The target was a DUF960 domain-containing protein from Paenibacillus.

Target sequence: MSSSFGSKRYVSRGVNKIVSPELQLTLRALVDEQVRNGLEMDYLQIFDLSIGEVHGRKVQKVMHRQEQPVRCKETILPSVRKPVNMTVWVIDSGDYVTMLLPSEY

Starting antibody Fv, numbered sequentially along each chain: VH: QVQLKESGPGLVAPSQSLSITCTVSGFSEGRYMVHWVRQPPGKGLEWLGMMFGKSGAKYNSALKSRLSISKDNSKSQVFLKMNSLQTDDTAMYYCASKEIPDNGGIEYWGQGTSVTVSS VL: DIVMTQSPSSLAMSVGQKVTMNCKSSQSLLLKLLDENLLAWYQQKPGQSPKLLIYFASDRASGVPDRFIGSGSGTDFTLTISSVEAEDLADYFCQQSYSDDITFGGGTKVEIK

Modelled complex:
Amino acid sequence: MSSSFGSKRYVSRGVNKIVSPELQLTLRALVDEQVRNGLEMDYLQIFDLSIGEVHGRKVQKVMHRQEQPVRCKETILPSVRKPVNMTVWVIDSGDYVTMLLPSEY
Amino acid sequence: QVQLKESGPGLVAPSQSLSITCTVSGFSEGRYMVHWVRQPPGKGLEWLGMMFGKSGAKYNSALKSRLSISKDNSKSQVFLKMNSLQTDDTAMYYCASKEIPDNGGIEYWGQGTSVTVSS
Amino acid sequence: DIVMTQSPSSLAMSVGQKVTMNCKSSQSLLLKLLDENLLAWYQQKPGQSPKLLIYFASDRASGVPDRFIGSGSGTDFTLTISSVEAEDLADYFCQQSYSDDITFGGGTKVEIK
Repeated sequence: MSSSFGSKRYVSRGVNKIVSPELQLTLRALVDEQVRNGLEMDYLQIFDLSIGEVHGRKVQKVMHRQEQPVRCKETILPSVRKPVNMTVWVIDSGDYVTMLLPSEY
Repeated sequence: QVQLKESGPGLVAPSQSLSITCTVSGFSEGRYMVHWVRQPPGKGLEWLGMMFGKSGAKYNSALKSRLSISKDNSKSQVFLKMNSLQTDDTAMYYCASKEIPDNGGIEYWGQGTSVTVSS
Repeated sequence: DIVMTQSPSSLAMSVGQKVTMNCKSSQSLLLKLLDENLLAWYQQKPGQSPKLLIYFASDRASGVPDRFIGSGSGTDFTLTISSVEAEDLADYFCQQSYSDDITFGGGTKVEIK
């Protein structure tokens, strides 16, 4: 049996089209960090991505949250070249893990 | 070959619970999402709910208080439970699925199982 | 809930005629982020389960003949059978997946004279 979010990983067509590979890897690493730290994981991990500004420069803001138990953590990613505004889900389905847009479920 | 097959009780008394099993086979990577849909005799289709992740489900908001969807991955089975049945719950009950992540339509349908709610 | 309204409720056509049926949603089904309309069409022949014909408003599912043509955007969608065949006798349903509460239209019954 795989640990939480440890099964085979897939990325949807919509995410591949709009979210850079660099950002995809970062979002996955944020999930993996919480798993490695032994935190209780909801099967639905939510990433609210927004464009922020630090010292006049655009940055990627990432609000990483889950509903059960409630958890939120903001991360600022200053080196993301093309920041985006959107929501991305990472869902643990047991035998596989999918990164996708909410509309793709 | 992708196949879904529903197995249900056929006849249920009013106020009792319905349990239906959907057995799923043939998905090449085991990536699937099951929807439950019903169709009263001579009427249209009504979505009941779907699996969501490894342990959750989403439900038709009008029926949510009476519904439970669960799965047993080791047997490739998805279960629908509906409580407090009344005669207007008489319908053909379908399980149907799509591969995830995939197209926007529900591609594979079981042949359905008929449920009659009658004393 | 997004209400899906289909018209006409029924129609009868001779083999070879063009069949057109409509589906209207109470809200736009266009997901602007991906430029996709989250609408599907299903065929249900007498005594059978539904069969997916069209997804994303205009894309034919695998094995669906070219005579089935989906079109439209936003709130107004059309399924056309360019030259109807006897085997196309069925009920046809549209379905939206834009909201969490998936809903179907009431259907259009196609009969062959």

The structures and binding outcomes described here were computed, and none came from an assay.

In the light-chain E36Q variant, predicted recognition of the target was far poorer than in the template, which at this point was the starting Fv. E36, in CDR-L1, had formed a salt bridge with R13 on a target helix. Glutamine has nearly the same shape but no charge, and the variant could not be placed reliably on the target. The negative charge therefore seemed to matter, and E36 stayed.

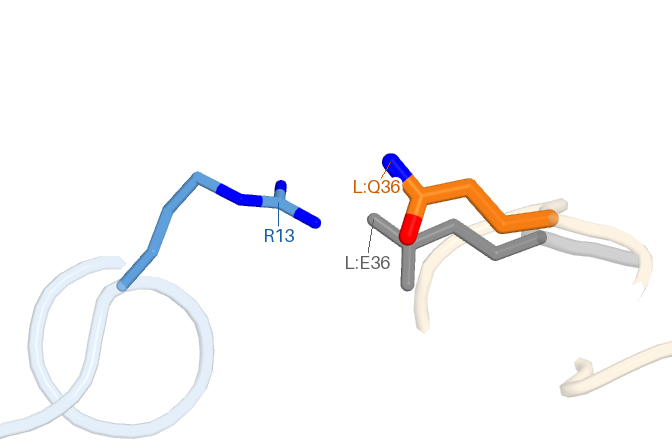
Light-chain E36Q laid onto the template's pose near target R13, with the old side chain gray, the new one orange and target residues blue. Each close-up shows one of several predicted models, with close polar atoms joined by dashes; a bond that most other predictions lack is treated as absent in the text.

Following light-chain L34R, the target was predicted to be bound far worse than by the template. This CDR-L1 leucine had rested against target G14, I18 and L101, a largely nonpolar patch. Arginine gave no dependable model of the complex. Its long, charged side chain probably suited that patch poorly, particularly with target R13 and K17 nearby, and the edit was dropped.

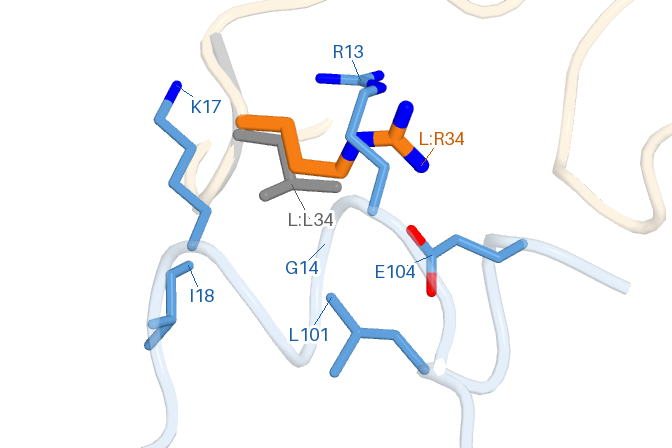
Light-chain L34R laid onto the template's pose, with target R13, G14, K17, I18, L101 and E104.

The heavy-chain G104P variant brought a gain in predicted affinity. Neither residue at this CDR-H3 position touched the target consistently, and heavy-chain E29 lost its packing against target Y10, so the contacts did not explain the gain. Proline restricts the backbone far more than glycine and may have steadied the loop. This variant became the template.

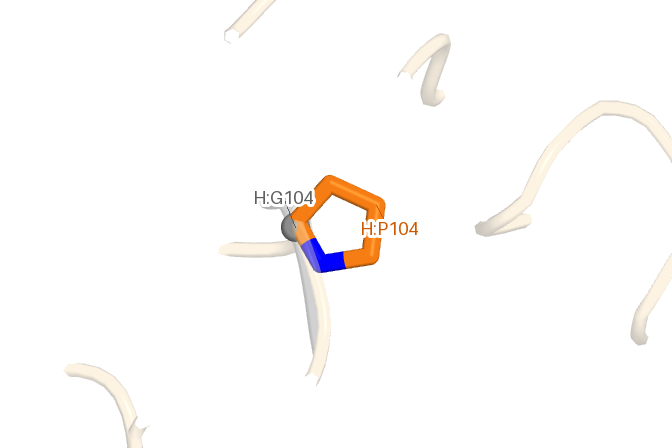
Heavy-chain G104P, with no target residue close enough to be drawn.

Relative to the new template, heavy-chain G105A seemed to favor complex formation in the prediction. This neighboring CDR-H3 position also made no lasting contact before or after the edit. Alanine may have further limited the loop's freedom, though that was only an inference. The edit was carried forward with G104P.

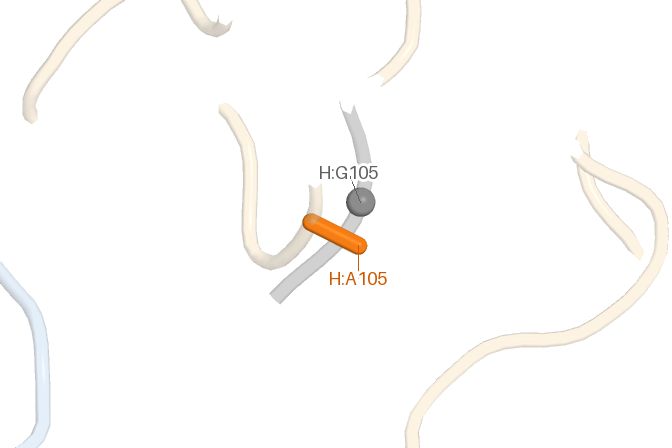
Heavy-chain G105A, with no target residue near enough to appear.

Edited by light-chain E36K, the antibody was expected to bind much less strongly. Lysine put a positive charge where glutamate had paired with target R13, and no convincing complex emerged. Repulsion may have contributed, but neutral glutamine had also fared badly, so loss of the salt bridge was the simplest explanation for both. The template kept E36.

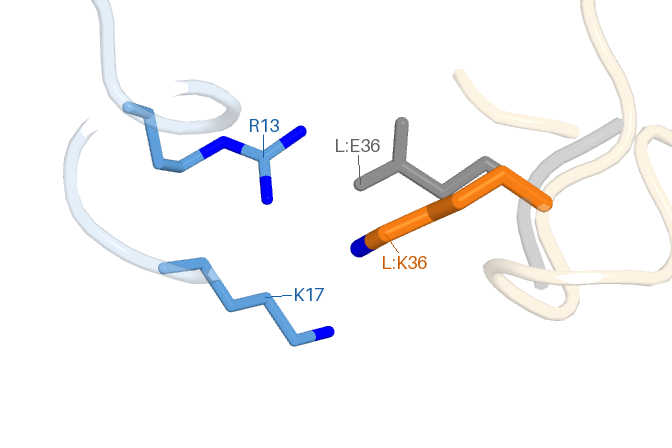
Light-chain E36K laid onto the template's pose, with target R13 and K17.

In the heavy-chain F52K variant, modelled recognition was far poorer than in the template. F52, in CDR-H2, had nestled among target Y43, L44, W89, I91 and Y105. With lysine, the binding arrangement became uncertain. Burying a charge among aromatic and aliphatic side chains is costly, which probably accounted for the loss. F52 was retained.

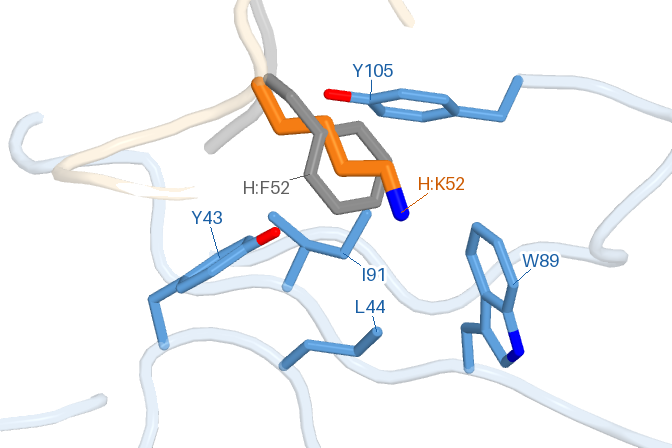
Heavy-chain F52K with target Y43, L44, W89, I91 and Y105.

Following heavy-chain R31Y, computed binding was much worse than with the template. The CDR-H1 arginine had lain against target Y10 and Y96, while the tyrosine variant found no reliable placement. Arginine can lay its flexible chain and flat, charged tip along aromatic rings, and a stiffer, neutral tyrosine perhaps could not reproduce that fit. The edit was discarded.

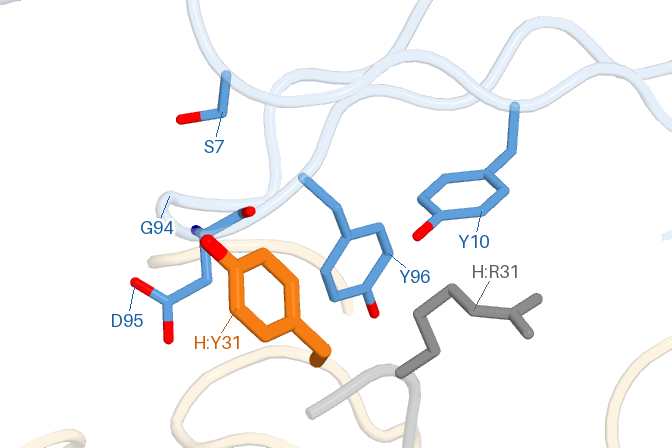
Heavy-chain R31Y laid onto the template's pose, with target S7, Y10, G94, D95 and Y96.

The heavy-chain K98R variant was about level with the template in predicted affinity. In the template, this CDR-H3 lysine hydrogen-bonded to the backbone of target E104. Arginine kept that bond and also reached the backbone of target Y105, without evident benefit. Either positively charged donor appeared to serve, and the template kept lysine.

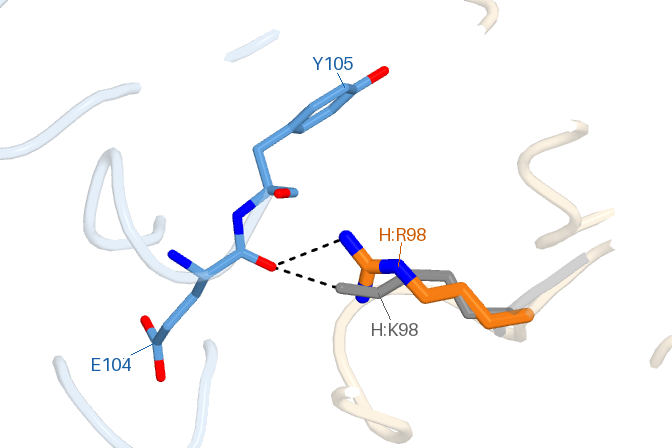
Heavy-chain K98R with target E104 and Y105.

Relative to the template, heavy-chain G56F seemed to strongly disfavor the modelled complex. The CDR-H2 glycine had only grazed target Y43. Phenylalanine reached target L44 and W89, but the antibody shifted on the target. New contacts appeared, including heavy-chain S55 with target Y43, heavy-chain K58 with target Y105, and a salt bridge from light-chain E36 to target K17. Meanwhile, heavy-chain F52 lost target Y43, and heavy-chain E29 lost its packing and salt bridge with target K8. The ring apparently found room only by disturbing a better fit, so G56 stayed.

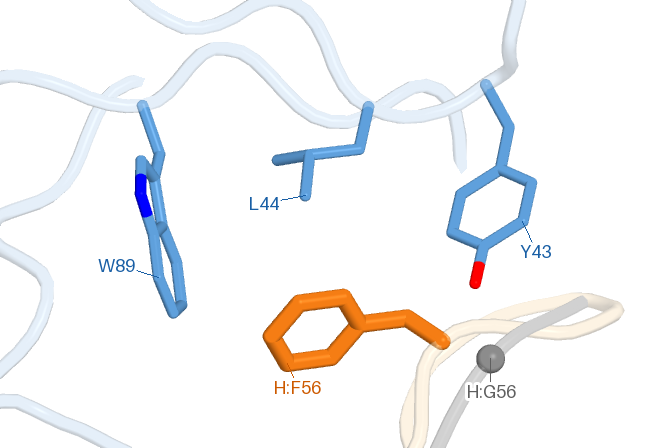
Heavy-chain G56F with target Y43, L44 and W89, showing the template laid onto the new pose.

Edited by heavy-chain M33V, the antibody was predicted to bind more strongly. Both side chains at this CDR-H1 position lay against target Y105, and with valine present, heavy-chain K98 packed against that tyrosine too. The shorter, more rigid side chain may have allowed a closer fit around it. The gain came even though heavy-chain E29 lost its contacts with target K8 and heavy-chain Y32 lost a backbone hydrogen bond to target Y96. V33 joined the template.

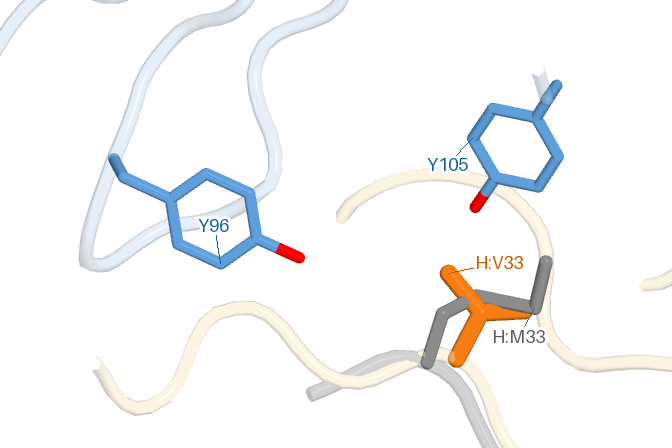
Heavy-chain M33V with target Y96 and Y105.

In the heavy-chain G53A variant, predicted recognition fell far below that of the template. G53, in CDR-H2, had hydrogen-bonded to target Y105 through its backbone. Adding just a methyl group left the complex without a trustworthy model, suggesting either very little room or a backbone shape that favors glycine. G53 was kept.

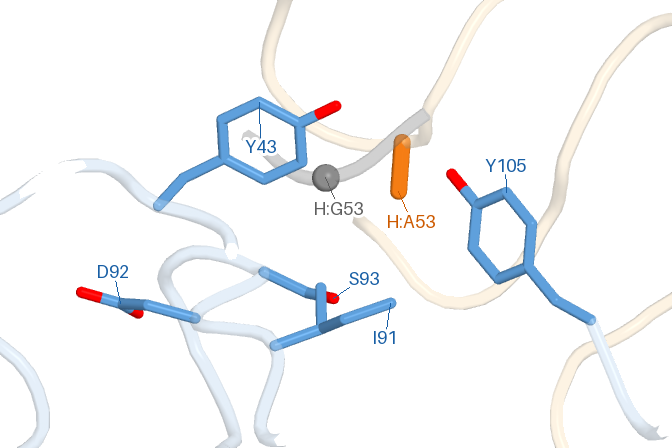
Heavy-chain G53A with target Y43, I91, D92, S93 and Y105.

Following light-chain L31E, the target was expected to be bound better than by the template. This CDR-L1 leucine had only brushed target S103, whereas glutamate settled against it and formed a hydrogen bond. A carboxylate is a natural partner for a serine hydroxyl, which plausibly explained the gain. Nearby, light-chain L33 picked up target L101, while light-chain L34 lost touch with target G14 and I18. The edit was carried forward.

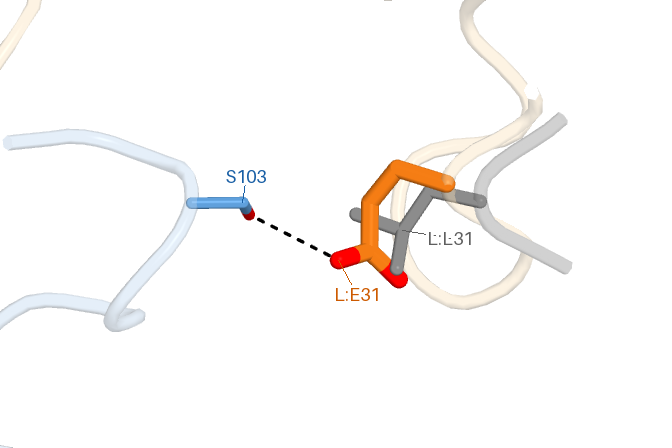
Light-chain L31E with target S103.

The heavy-chain F52L variant roughly matched the template in predicted affinity. Leucine kept target Y43 and Y105 but no longer reached L44, W89 or I91. Heavy-chain I100 and P101 also lost contact with target Y96 and Y10, respectively. Set beside the lysine result, this suggested that nonpolar character mattered more here than an aromatic ring. With no gain, F52 remained.

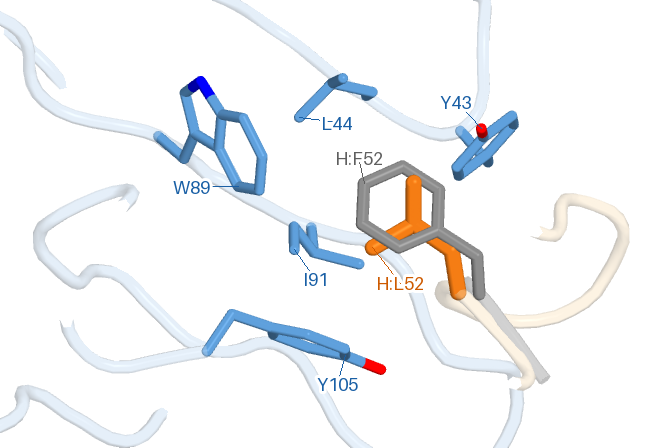
Heavy-chain F52L with target Y43, L44, W89, I91 and Y105.

Relative to the template, heavy-chain G53L seemed to sharply disfavor complex formation in the model. Leucine preserved the backbone hydrogen bond to target Y105 and added packing there, and light-chain L34 gained a backbone hydrogen bond to target K17. However, heavy-chain M51 lost its backbone bond to target Y105, heavy-chain F52 lost target Y43, and heavy-chain R31 lost target Y10. As with alanine, a side chain here appeared to upset the loop's fit, and glycine stayed.

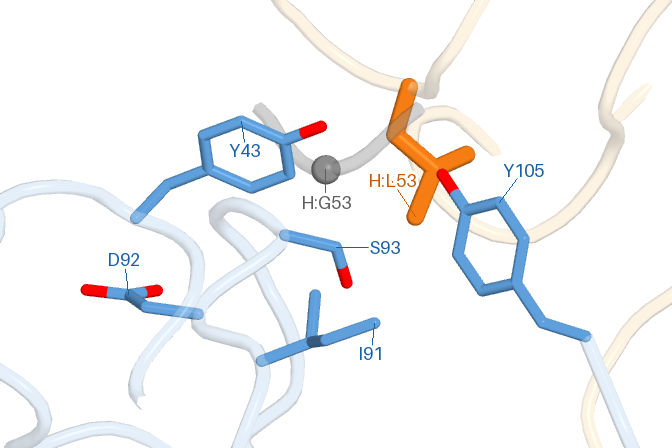
Heavy-chain G53L with target Y43, I91, D92, S93 and Y105.

Edited by heavy-chain P101L, the antibody was predicted to bind about as strongly as the template. The CDR-H3 proline had touched target Y10, S12, T98 and L100. Leucine kept all but L100, which heavy-chain I100 took over, while light-chain L33 lost target I18. Either nonpolar residue seemed able to cover this surface, and the edit was not adopted.

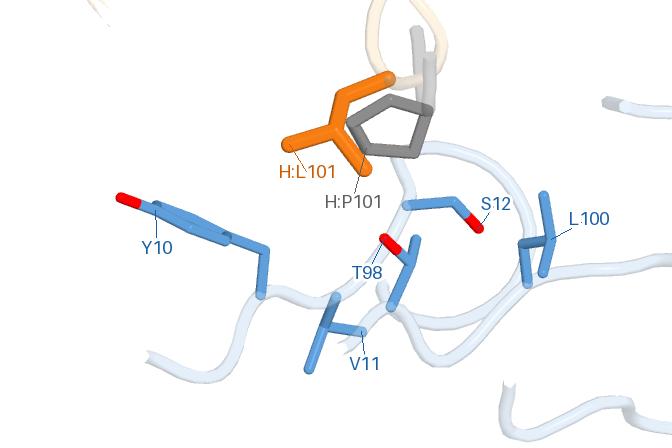
Heavy-chain P101L with target Y10, V11, S12, T98 and L100.

The best design carried heavy-chain M33V, G104P and G105A together with light-chain L31E. Its modelled interface was confident, and its predicted binding was far better than that of the starting Fv.

Final sequence: VH: QVQLKESGPGLVAPSQSLSITCTVSGFSEGRYVVHWVRQPPGKGLEWLGMMFGKSGAKYNSALKSRLSISKDNSKSQVFLKMNSLQTDDTAMYYCASKEIPDNPAIEYWGQGTSVTVSS VL: DIVMTQSPSSLAMSVGQKVTMNCKSSQSLLEKLLDENLLAWYQQKPGQSPKLLIYFASDRASGVPDRFIGSGSGTDFTLTISSVEAEDLADYFCQQSYSDDITFGGGTKVEIK

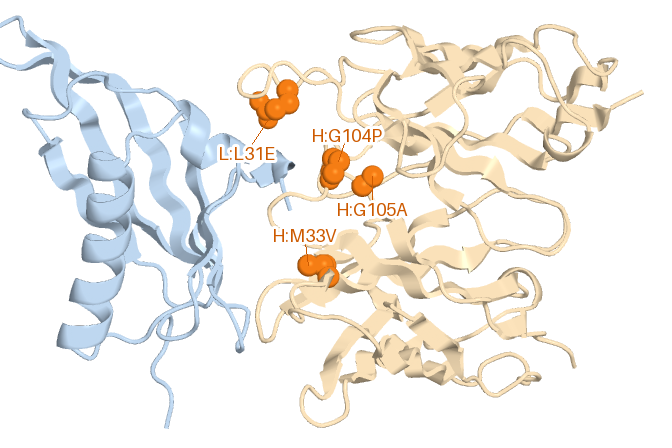
The final complex, with the target pale blue, the antibody pale orange and the side chains that differ from the start as orange spheres.

The predictions favored an antibody that closely surrounded the target's terminal Y105. On the heavy chain, this meant compact, nonpolar V33 alongside M50 and I100, backbone hydrogen bonds from M51 and G53, and lysine or arginine at 98. Heavy-chain 52 suited phenylalanine or leucine, and 101 suited proline or leucine. Heavy-chain R31 lay against target Y10 and Y96, while heavy-chain K54, never edited, formed a salt bridge with target D92. Away from the contacts, proline and alanine were preferred to glycine at heavy-chain 104 and 105.

On the light chain, the predictions favored glutamate at 31 for target S103, glutamate at 36 near target R13, and leucine at 34 beside the nonpolar patch also touched by L33. They argued against removing the negative charge at light-chain 36, placing a positive charge at light-chain 34 or heavy-chain 52, swapping heavy-chain R31 for tyrosine, and adding a side chain at heavy-chain 53 or a bulky one at 56, even when it made new contacts.